# Replacing side chains on a minibinder for a phage head protein

The surface this binder covers, on a phage head protein from an unclassified Pseudomonas, is mostly helical. A nonpolar stretch rich in leucines and aromatic rings lies next to a more polar one lined with arginines and glutamines. The 85-residue minibinder lays its fourth helix along both, with support from its first and third.

Target sequence, possibly a single domain: MQSPPCRRWLASHDPFWPRIDLTTLRHALDLCPSVSDVRLELATRVAVDHVAQDLAHWRKVLREQGYRYLEDLPVATDKQPGLACTYLRAVQVQTRQLLQRGFDSAAEVSHE

Starting binder: NRELEEEARELEELYKKAERIVNEIDFEELAKLDEDEIMKKLEKIVDEKAEGNPRFRRILRDMLFYYAEKVYLKAQIAKFANLLQ

Modelled complex:
Amino acid sequence: MQSPPCRRWLASHDPFWPRIDLTTLRHALDLCPSVSDVRLELATRVAVDHVAQDLAHWRKVLREQGYRYLEDLPVATDKQPGLACTYLRAVQVQTRQLLQRGFDSAAEVSHE
Amino acid sequence: NRELEEEARELEELYKKAERIVNEIDFEELAKLDEDEIMKKLEKIVDEKAEGNPRFRRILRDMLFYYAEKVYLKAQIAKFANLLQ
Repeated sequence: MQSPPCRRWLASHDPFWPRIDLTTLRHALDLCPSVSDVRLELATRVAVDHVAQDLAHWRKVLREQGYRYLEDLPVATDKQPGLACTYLRAVQVQTRQLLQRGFDSAAEVSHE
Repeated sequence: NRELEEEARELEELYKKAERIVNEIDFEELAKLDEDEIMKKLEKIVDEKAEGNPRFRRILRDMLFYYAEKVYLKAQIAKFANLLQ
């Protein structure tokens, strides 16, 4: 067994946000085998936190209206993907950037 | 390792270059379009700005799509929340 089954899913601290399938994410990112499962999970957790922070206000508003999960929000048309898909793509892209650039949140890094 | 330090420096400069391009884009206006139209406009920007550098193309595309997806998600959630009020 090449990866632990218990590490397949990453849940956000708030259940409003969909769980991230780390196996699917690794595949979509086409990661070098040298990128450990721990490093992937850490980068994904940071990406999830970033998106969740940016939208925390609207999450609170929707919860007060009775919407407990992002997938409870209606999809506009069959031609548009659901918001869960949009969220997953944002997490995917942010995770790739974190893995490539590093987790350092310093805005400016001088190399002089 | 000197080679690794030079590679890291070159990569960071590509990220800064991509950030300058991204900062010129009004993602709030872009997010008003249908998602398919957003994707098409972003791919055109990538094609025009990538300068034939595959590594820079990947960095720029990832950064553009990250901000676009996040702003679009925010706009759709906000629109739905406002309809409930």

All structures and outcomes here come from computation, and none from an assay. Every replacement is in the binder, and each variant is compared with the parent sequence, meaning the best design so far.

## Glu12 to Arg, Phe80 to Met, Leu84 to Ile

How does predicted binding shift, if at all, with these replacements? It shifts downward. In the parent, Glu12 forms a salt bridge with target Arg101, which an arginine could repel. Phe80 and Leu84 pack around the target's Tyr67 loop and may fit it better than their substitutes. The variant has no reliable pose, so its contacts cannot settle the cause.

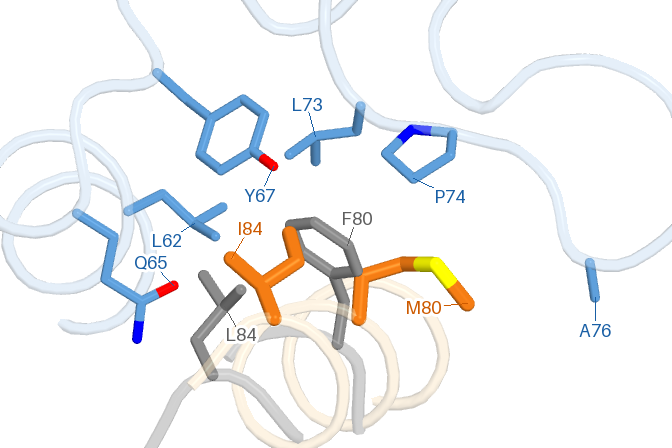
Phe80 to Met and Leu84 to Ile near target Leu62, Gln65 and Tyr67, with old side chains gray, new ones orange and target residues blue. Here and below, any dashes link polar atoms that lie close in one sampled model; a bond that most other predictions lack is treated as absent in the text.

## Met63 to Lys

Does Met63 to Lys weaken the modelled interaction? No, it is essentially unaffected. Both side chains only graze target Gln97 from the fourth helix, so little seems to be at stake. The parent sequence stays.

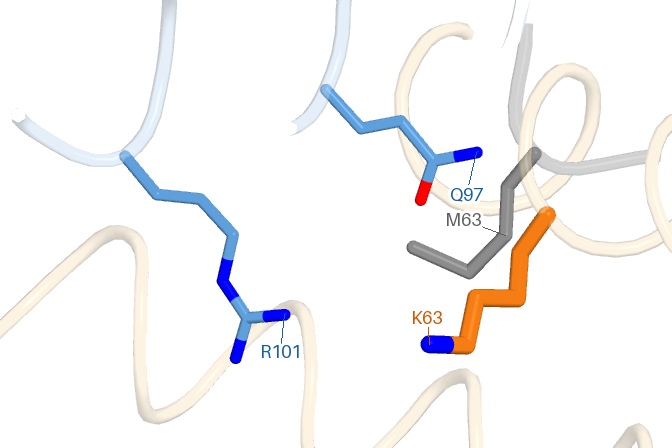
Met63 to Lys beside target Gln97 and Arg101.

## Arg9 to His, Tyr15 to Glu, Tyr66 to Ala

Do these replacements damage predicted binding? They do; it suffers, and the placement becomes uncertain. Arg9 has no lasting target contact, but Tyr15 hydrogen-bonds to target Gln100 and rests on Arg101, while Tyr66 covers target Ala90, Val93 and Gln94. Removing both rings may cost too much packing.

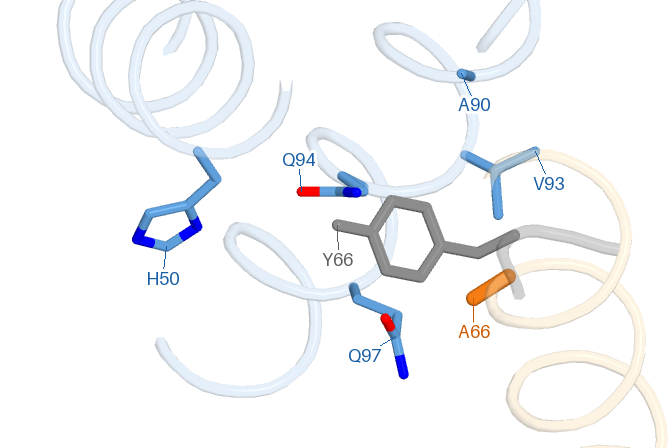
Tyr66 to Ala near target Ala90, Val93 and Gln94.

## Tyr66 to Ala

Does Tyr66 to Ala alone damage the interface? No, predicted binding holds, and the parent is retained. Alanine still touches target Val93 and Gln94, though not Ala90. Binder Leu11 gains target Asp104, while binder Asp62 loses target Val93 and Arg96, and binder Glu69 loses target Thr86. The previous decline therefore seems to require at least one of the first-helix replacements.

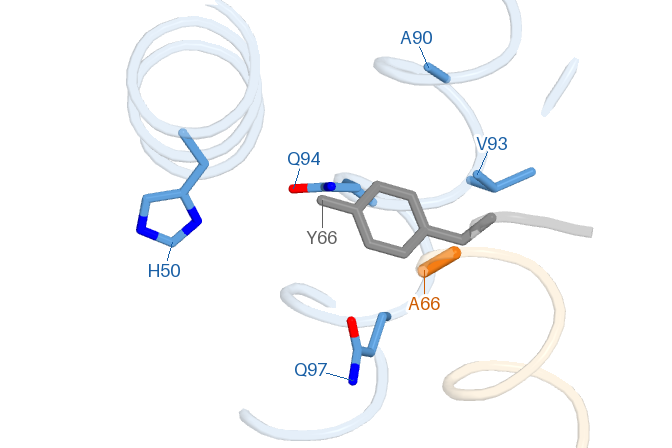
Tyr66 to Ala with target His50, Ala90, Val93 and Gln94.

## Asp62 to Lys

How does the Asp62 to Lys variant compare with the parent sequence in predicted affinity? It falls far short, with no dependable pose. Asp62 packs on target Val93, forms a salt bridge with Arg96 and makes a backbone hydrogen bond to Gln97. That bridge vanished harmlessly in the previous variant, so the likelier trouble is a longer, positive side chain beside the arginine.

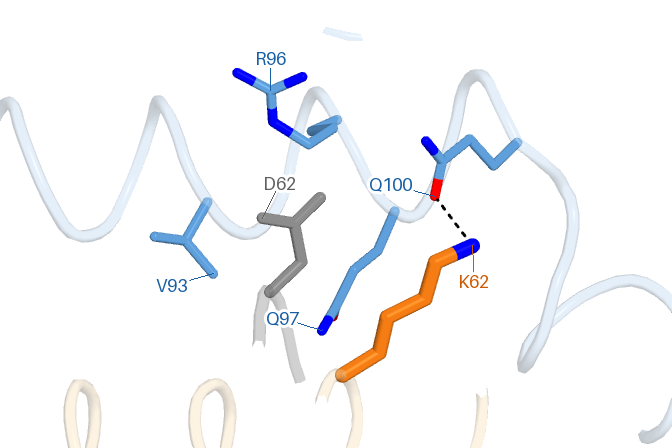
Asp62 to Lys among target Val93, Arg96 and Gln97.

## Glu35 to Tyr, Lys70 to Asp

Which way does computed binding move with this pair? It moves down, and the pose is unresolved. Glu35, in the third helix, pairs with target Arg89, and Lys70 pairs with target Asp54. Neither substitute can form its salt bridge, and Asp70 would face a like charge, which may explain the drop.

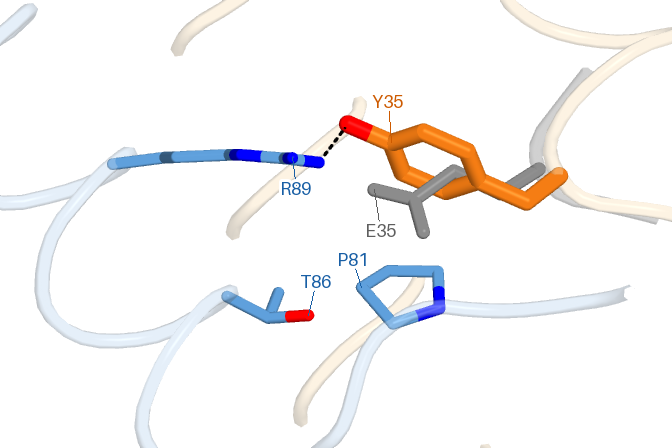
Glu35 to Tyr near target Pro81, Thr86 and Arg89.

## Glu12 to Thr, Gln76 to Glu, Phe80 to Leu

Do these replacements weaken the predicted interaction? Yes, they weaken it. Threonine cannot keep the salt bridge to target Arg101, and Glu76 puts a charge where glutamine lies against target Leu83. Leucine offers less surface than Phe80 to target Leu62, Tyr67, Leu73 and Pro74. Without a trustworthy pose, each remains a possible cause.

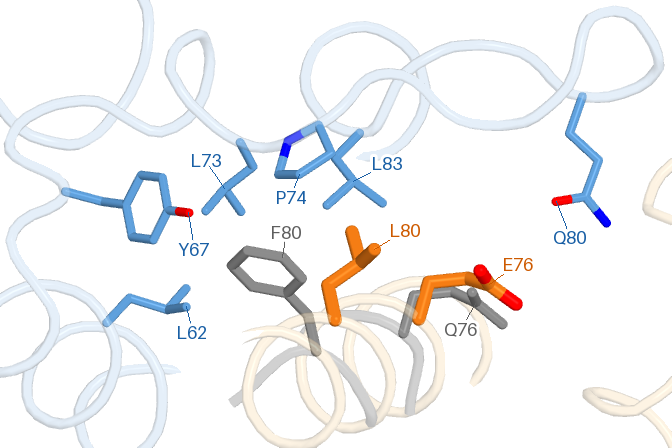
Phe80 to Leu and Gln76 to Glu near target Leu62, Tyr67, Pro74 and Leu83.

## Glu12 to Gly, Ala81 to Gln

Is this pair expected to damage binding? It is; binding suffers, and the model cannot place the binder firmly. Glycine gives up the bridge to target Arg101 and tends to loosen helices. Ala81 sits against target Trp58, where glutamine may be too large.

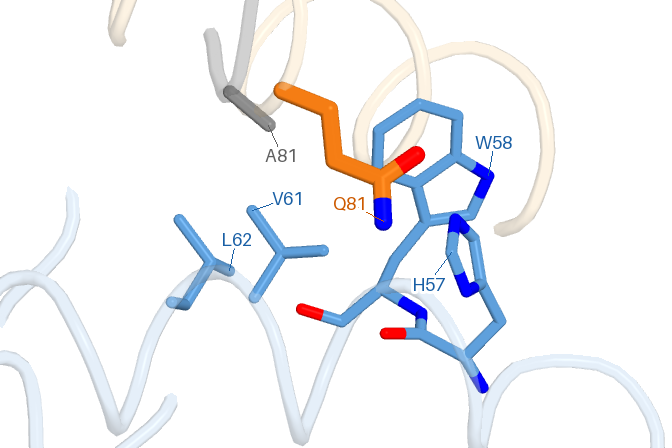
Ala81 to Gln, overlaid on the parent's pose, beside target Trp58, Val61 and Leu62.

## Tyr15 to Phe, Tyr66 to Phe

Do these replacements harm the interface? No, they are predicted to benefit binding. Each removes a hydroxyl and keeps the ring. Phe15 loses the hydrogen bond to target Gln100 but packs on Gln97 and Arg101. Phe66 keeps the tyrosine's partners and adds target His50 and Val51, while binder Ile59 gains a backbone hydrogen bond to target Gln97.

The less polar rings may settle more snugly, though their contributions cannot be separated. Both enter the parent sequence.

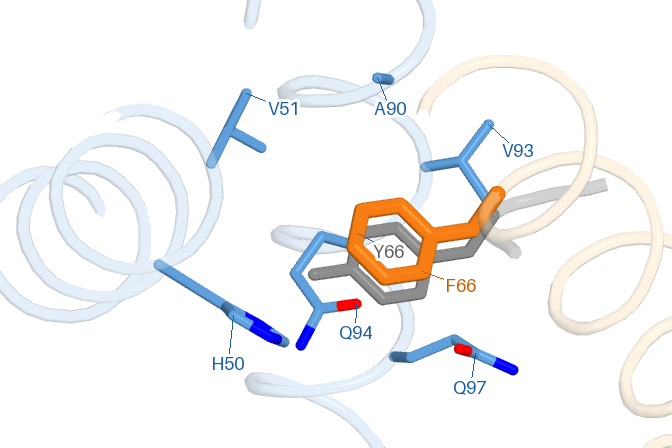
Tyr66 to Phe among target His50, Val51, Ala90, Val93 and Gln94.

## Asp36 to Trp, Leu73 to Arg, Ile77 to Leu

How does this variant compare with the new parent in expected affinity? It falls well below it and lacks a reliable pose. Asp36 makes no steady target contact, and Ile77, against target Trp58 and Leu62, changes only in shape. Binder Leu73 nestles among target Leu55, Leu83 and Tyr87, so burying a charge there is the leading suspect.

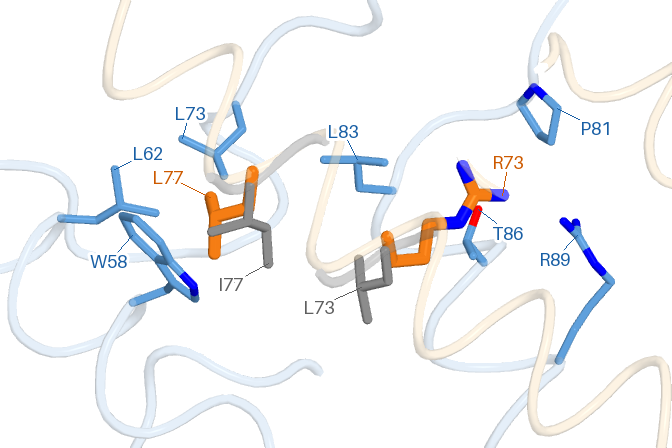
Leu73 to Arg and Ile77 to Leu, overlaid on the parent's pose, near target Trp58, Leu62 and Leu83.

## Glu35 to Tyr, Asp62 to Tyr, Leu84 to Phe

What happens to predicted binding with these aromatic replacements? It drops sharply, leaving the placement in doubt. Glu35 and Asp62 give up their pairings with target Arg89 and Arg96, and a ring replaces the leucine against target Gln65 and Tyr67. As with lysine, bulk at position 62 may be poorly tolerated, but it is not isolated here.

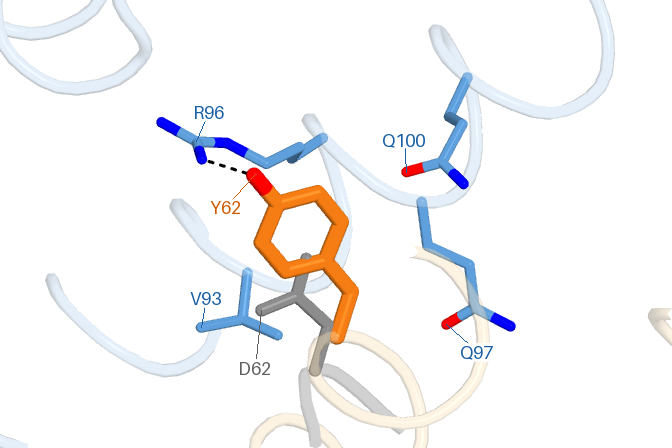
Asp62 to Tyr beside target Val93, Arg96 and Gln97.

## Glu12 to Gln, Phe66 to Pro, Ala81 to Gly

Does this combination weaken the modelled interaction? Yes, severely, and no clear pose emerges. Gln12 lacks the charge that pairs with target Arg101. Proline removes the broadly packed Phe66 ring, and glycine removes the methyl touching target Trp58 and Leu62. Both also disfavor helices, so the main binding helix may be disrupted.

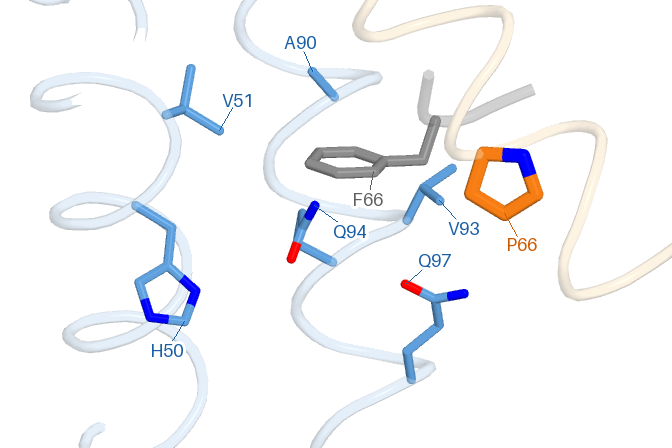
Phe66 to Pro near target His50, Val51, Ala90 and Val93.

## Phe66 to Met, Leu84 to Tyr

Does this pair damage computed binding? It does; binding declines. Met66 keeps target Val93 and Gln94 but loses His50, Val51 and Ala90. Tyr84 trades packing on target Gln65 and Tyr67 for a hydrogen bond to Tyr67. Binder Ala81 gains a backbone hydrogen bond to target Gln65, while binder Lys70 loses packing on target Asp54. The new bonds apparently do not repay the lost packing.

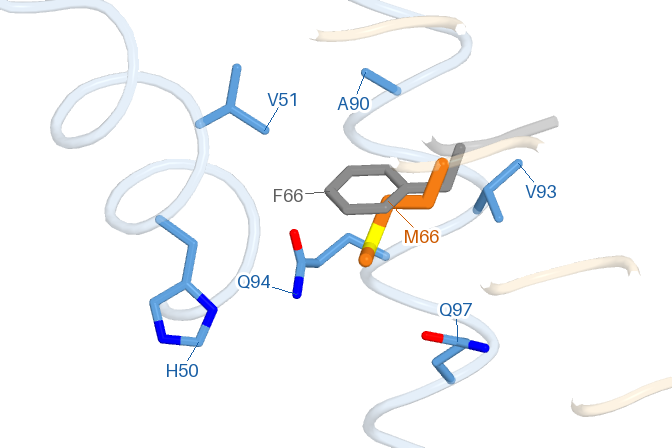
Phe66 to Met with target His50, Val51, Val93 and Gln94.

## Glu12 to Tyr, Leu73 to Glu, Lys74 to Gln

Do these replacements hurt the interface? Yes, predicted binding suffers greatly, and the pose is uncertain. The bridge from Glu12 to target Arg101 is forfeited, and Lys74, which lies on target Leu55 and Trp58, is shortened. Binder position 73 again brings a charge into nonpolar surroundings, suggesting that neither sign suits it, although both were tried alongside other replacements.

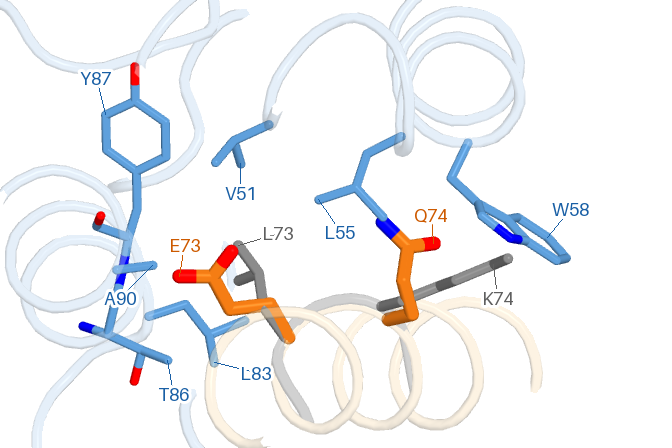
Leu73 to Glu and Lys74 to Gln, overlaid on the parent's pose, near target Leu55, Trp58 and Tyr87.

## Glu35 to Leu, Tyr72 to Phe, Ile77 to Met

How does this variant's predicted affinity compare with the parent's? It far outperforms it. Leu35 loses the salt bridge to target Arg89 and Phe72 loses a hydrogen bond to target Gln80, and both now merely brush the surface. Met77 keeps target Trp58 and Leu62, leaves Leu70, and reaches Phe16, Trp17, Leu55 and Arg59.

Nearby, binder Ala81 gains target Val61 and a backbone hydrogen bond to Gln65, while binder Phe80 and Leu84 shed some packing. The flexible methionine may fill the nonpolar patch better, but the gain belongs to the three together, and all are carried forward.

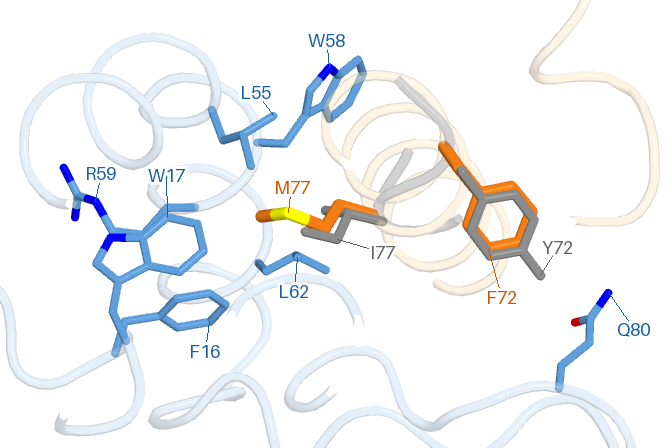
Ile77 to Met and Tyr72 to Phe with target Phe16, Trp17, Trp58 and Gln80.

## Glu69 to Gln, Met77 to Leu

How does predicted binding shift with this pair? It hardly shifts, so the parent stands. Gln69 keeps target Thr86 and Ala90 but loses Arg89, salt bridge included. Leu77 keeps target Leu55, Trp58 and Leu62 but loses Phe16, Trp17 and Arg59. A new bridge from binder Lys74 to target Asp54 may compensate, or methionine's extra reach may be dispensable.

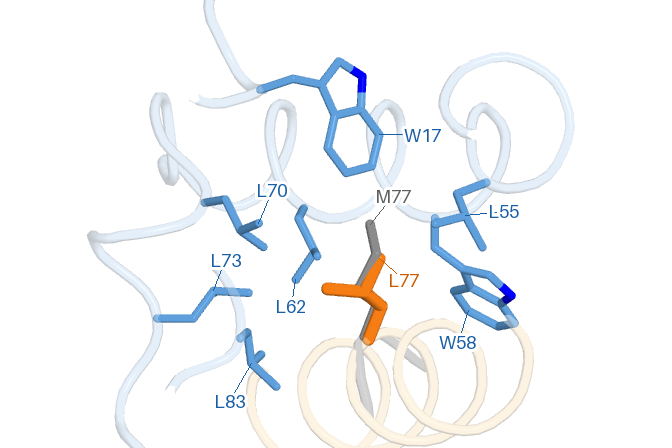
Met77 to Leu near target Trp17, Leu55, Trp58 and Leu62.

## Glu69 to Phe

Does Glu69 to Phe weaken the interaction? No, it is predicted to tighten, and Phe69 joins the parent sequence. The salt bridge to target Arg89 disappears, but the ring packs on the same Thr86, Arg89 and Ala90. Binder Arg58 also gains packing on target Arg96. A broad nonpolar face seems to serve this site better than a charge.

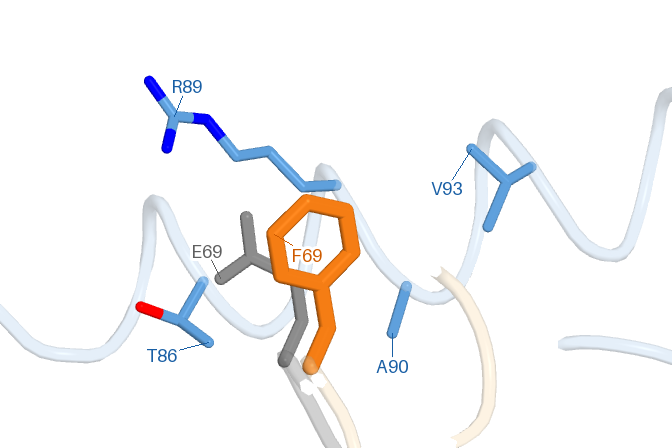
Glu69 to Phe against target Thr86, Arg89 and Ala90.

## Leu14 to His, Ala78 to Lys, Lys79 to Arg

Do these replacements damage predicted binding? They don't; it is stable, and they are not kept. Positions 14 and 79 make no lasting target contact before or after. Lys78 rests on target Trp58 as alanine does, presumably with room for its longer chain.

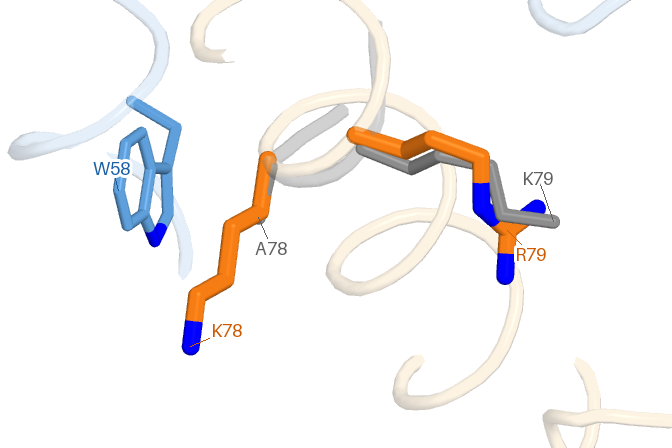
Ala78 to Lys and Lys79 to Arg with target Trp58.

## What this target wants from a binder

The best design is the Glu69 to Phe variant, which also carries Phe15, Leu35, Phe66, Phe72 and Met77. It is predicted to bind far better than the start, with a confidently modelled interface.

Final binder: NRELEEEARELEELFKKAERIVNEIDFEELAKLDLDEIMKKLEKIVDEKAEGNPRFRRILRDMLFFYAFKVFLKAQMAKFANLLQ

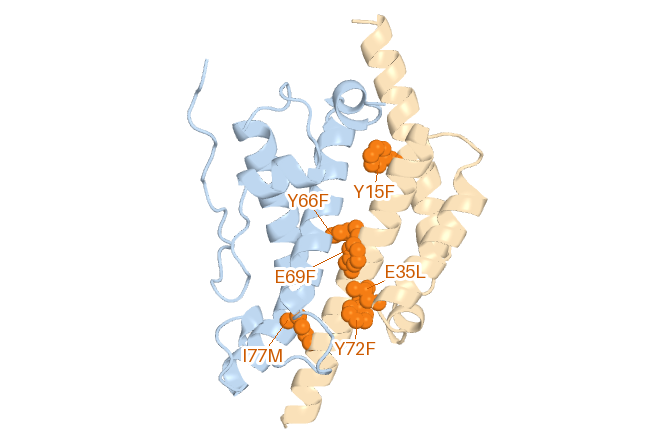
The final complex, with the target pale blue, the binder pale orange and side chains that differ from the start as orange spheres.

The predictions favor a largely nonpolar face on the binder's fourth helix. Phe66 and Phe69 cover the target helix around Ala90. Binder Leu73, methionine or perhaps leucine at 77, and a small Ala81 fit the patch around target Leu55 and Trp58, while Phe80 and Leu84 meet the target's Tyr67 loop. Phe15 adds a ring against target Arg101. Most of these preferences are inferred from combined replacements, with Phe69 the only gain shown alone.

The predictions also favor keeping Asp62 by target Arg96 and, less certainly, Glu12 by target Arg101 and Lys70 by target Asp54. Salt bridges to target Arg89 appear dispensable, and binder positions 14, 63, 78 and 79 tolerate the changes tried. The models argue against lysine at binder position 62 and, more tentatively, against bulk there, a charge at 73, and proline or glycine in the main binding helix.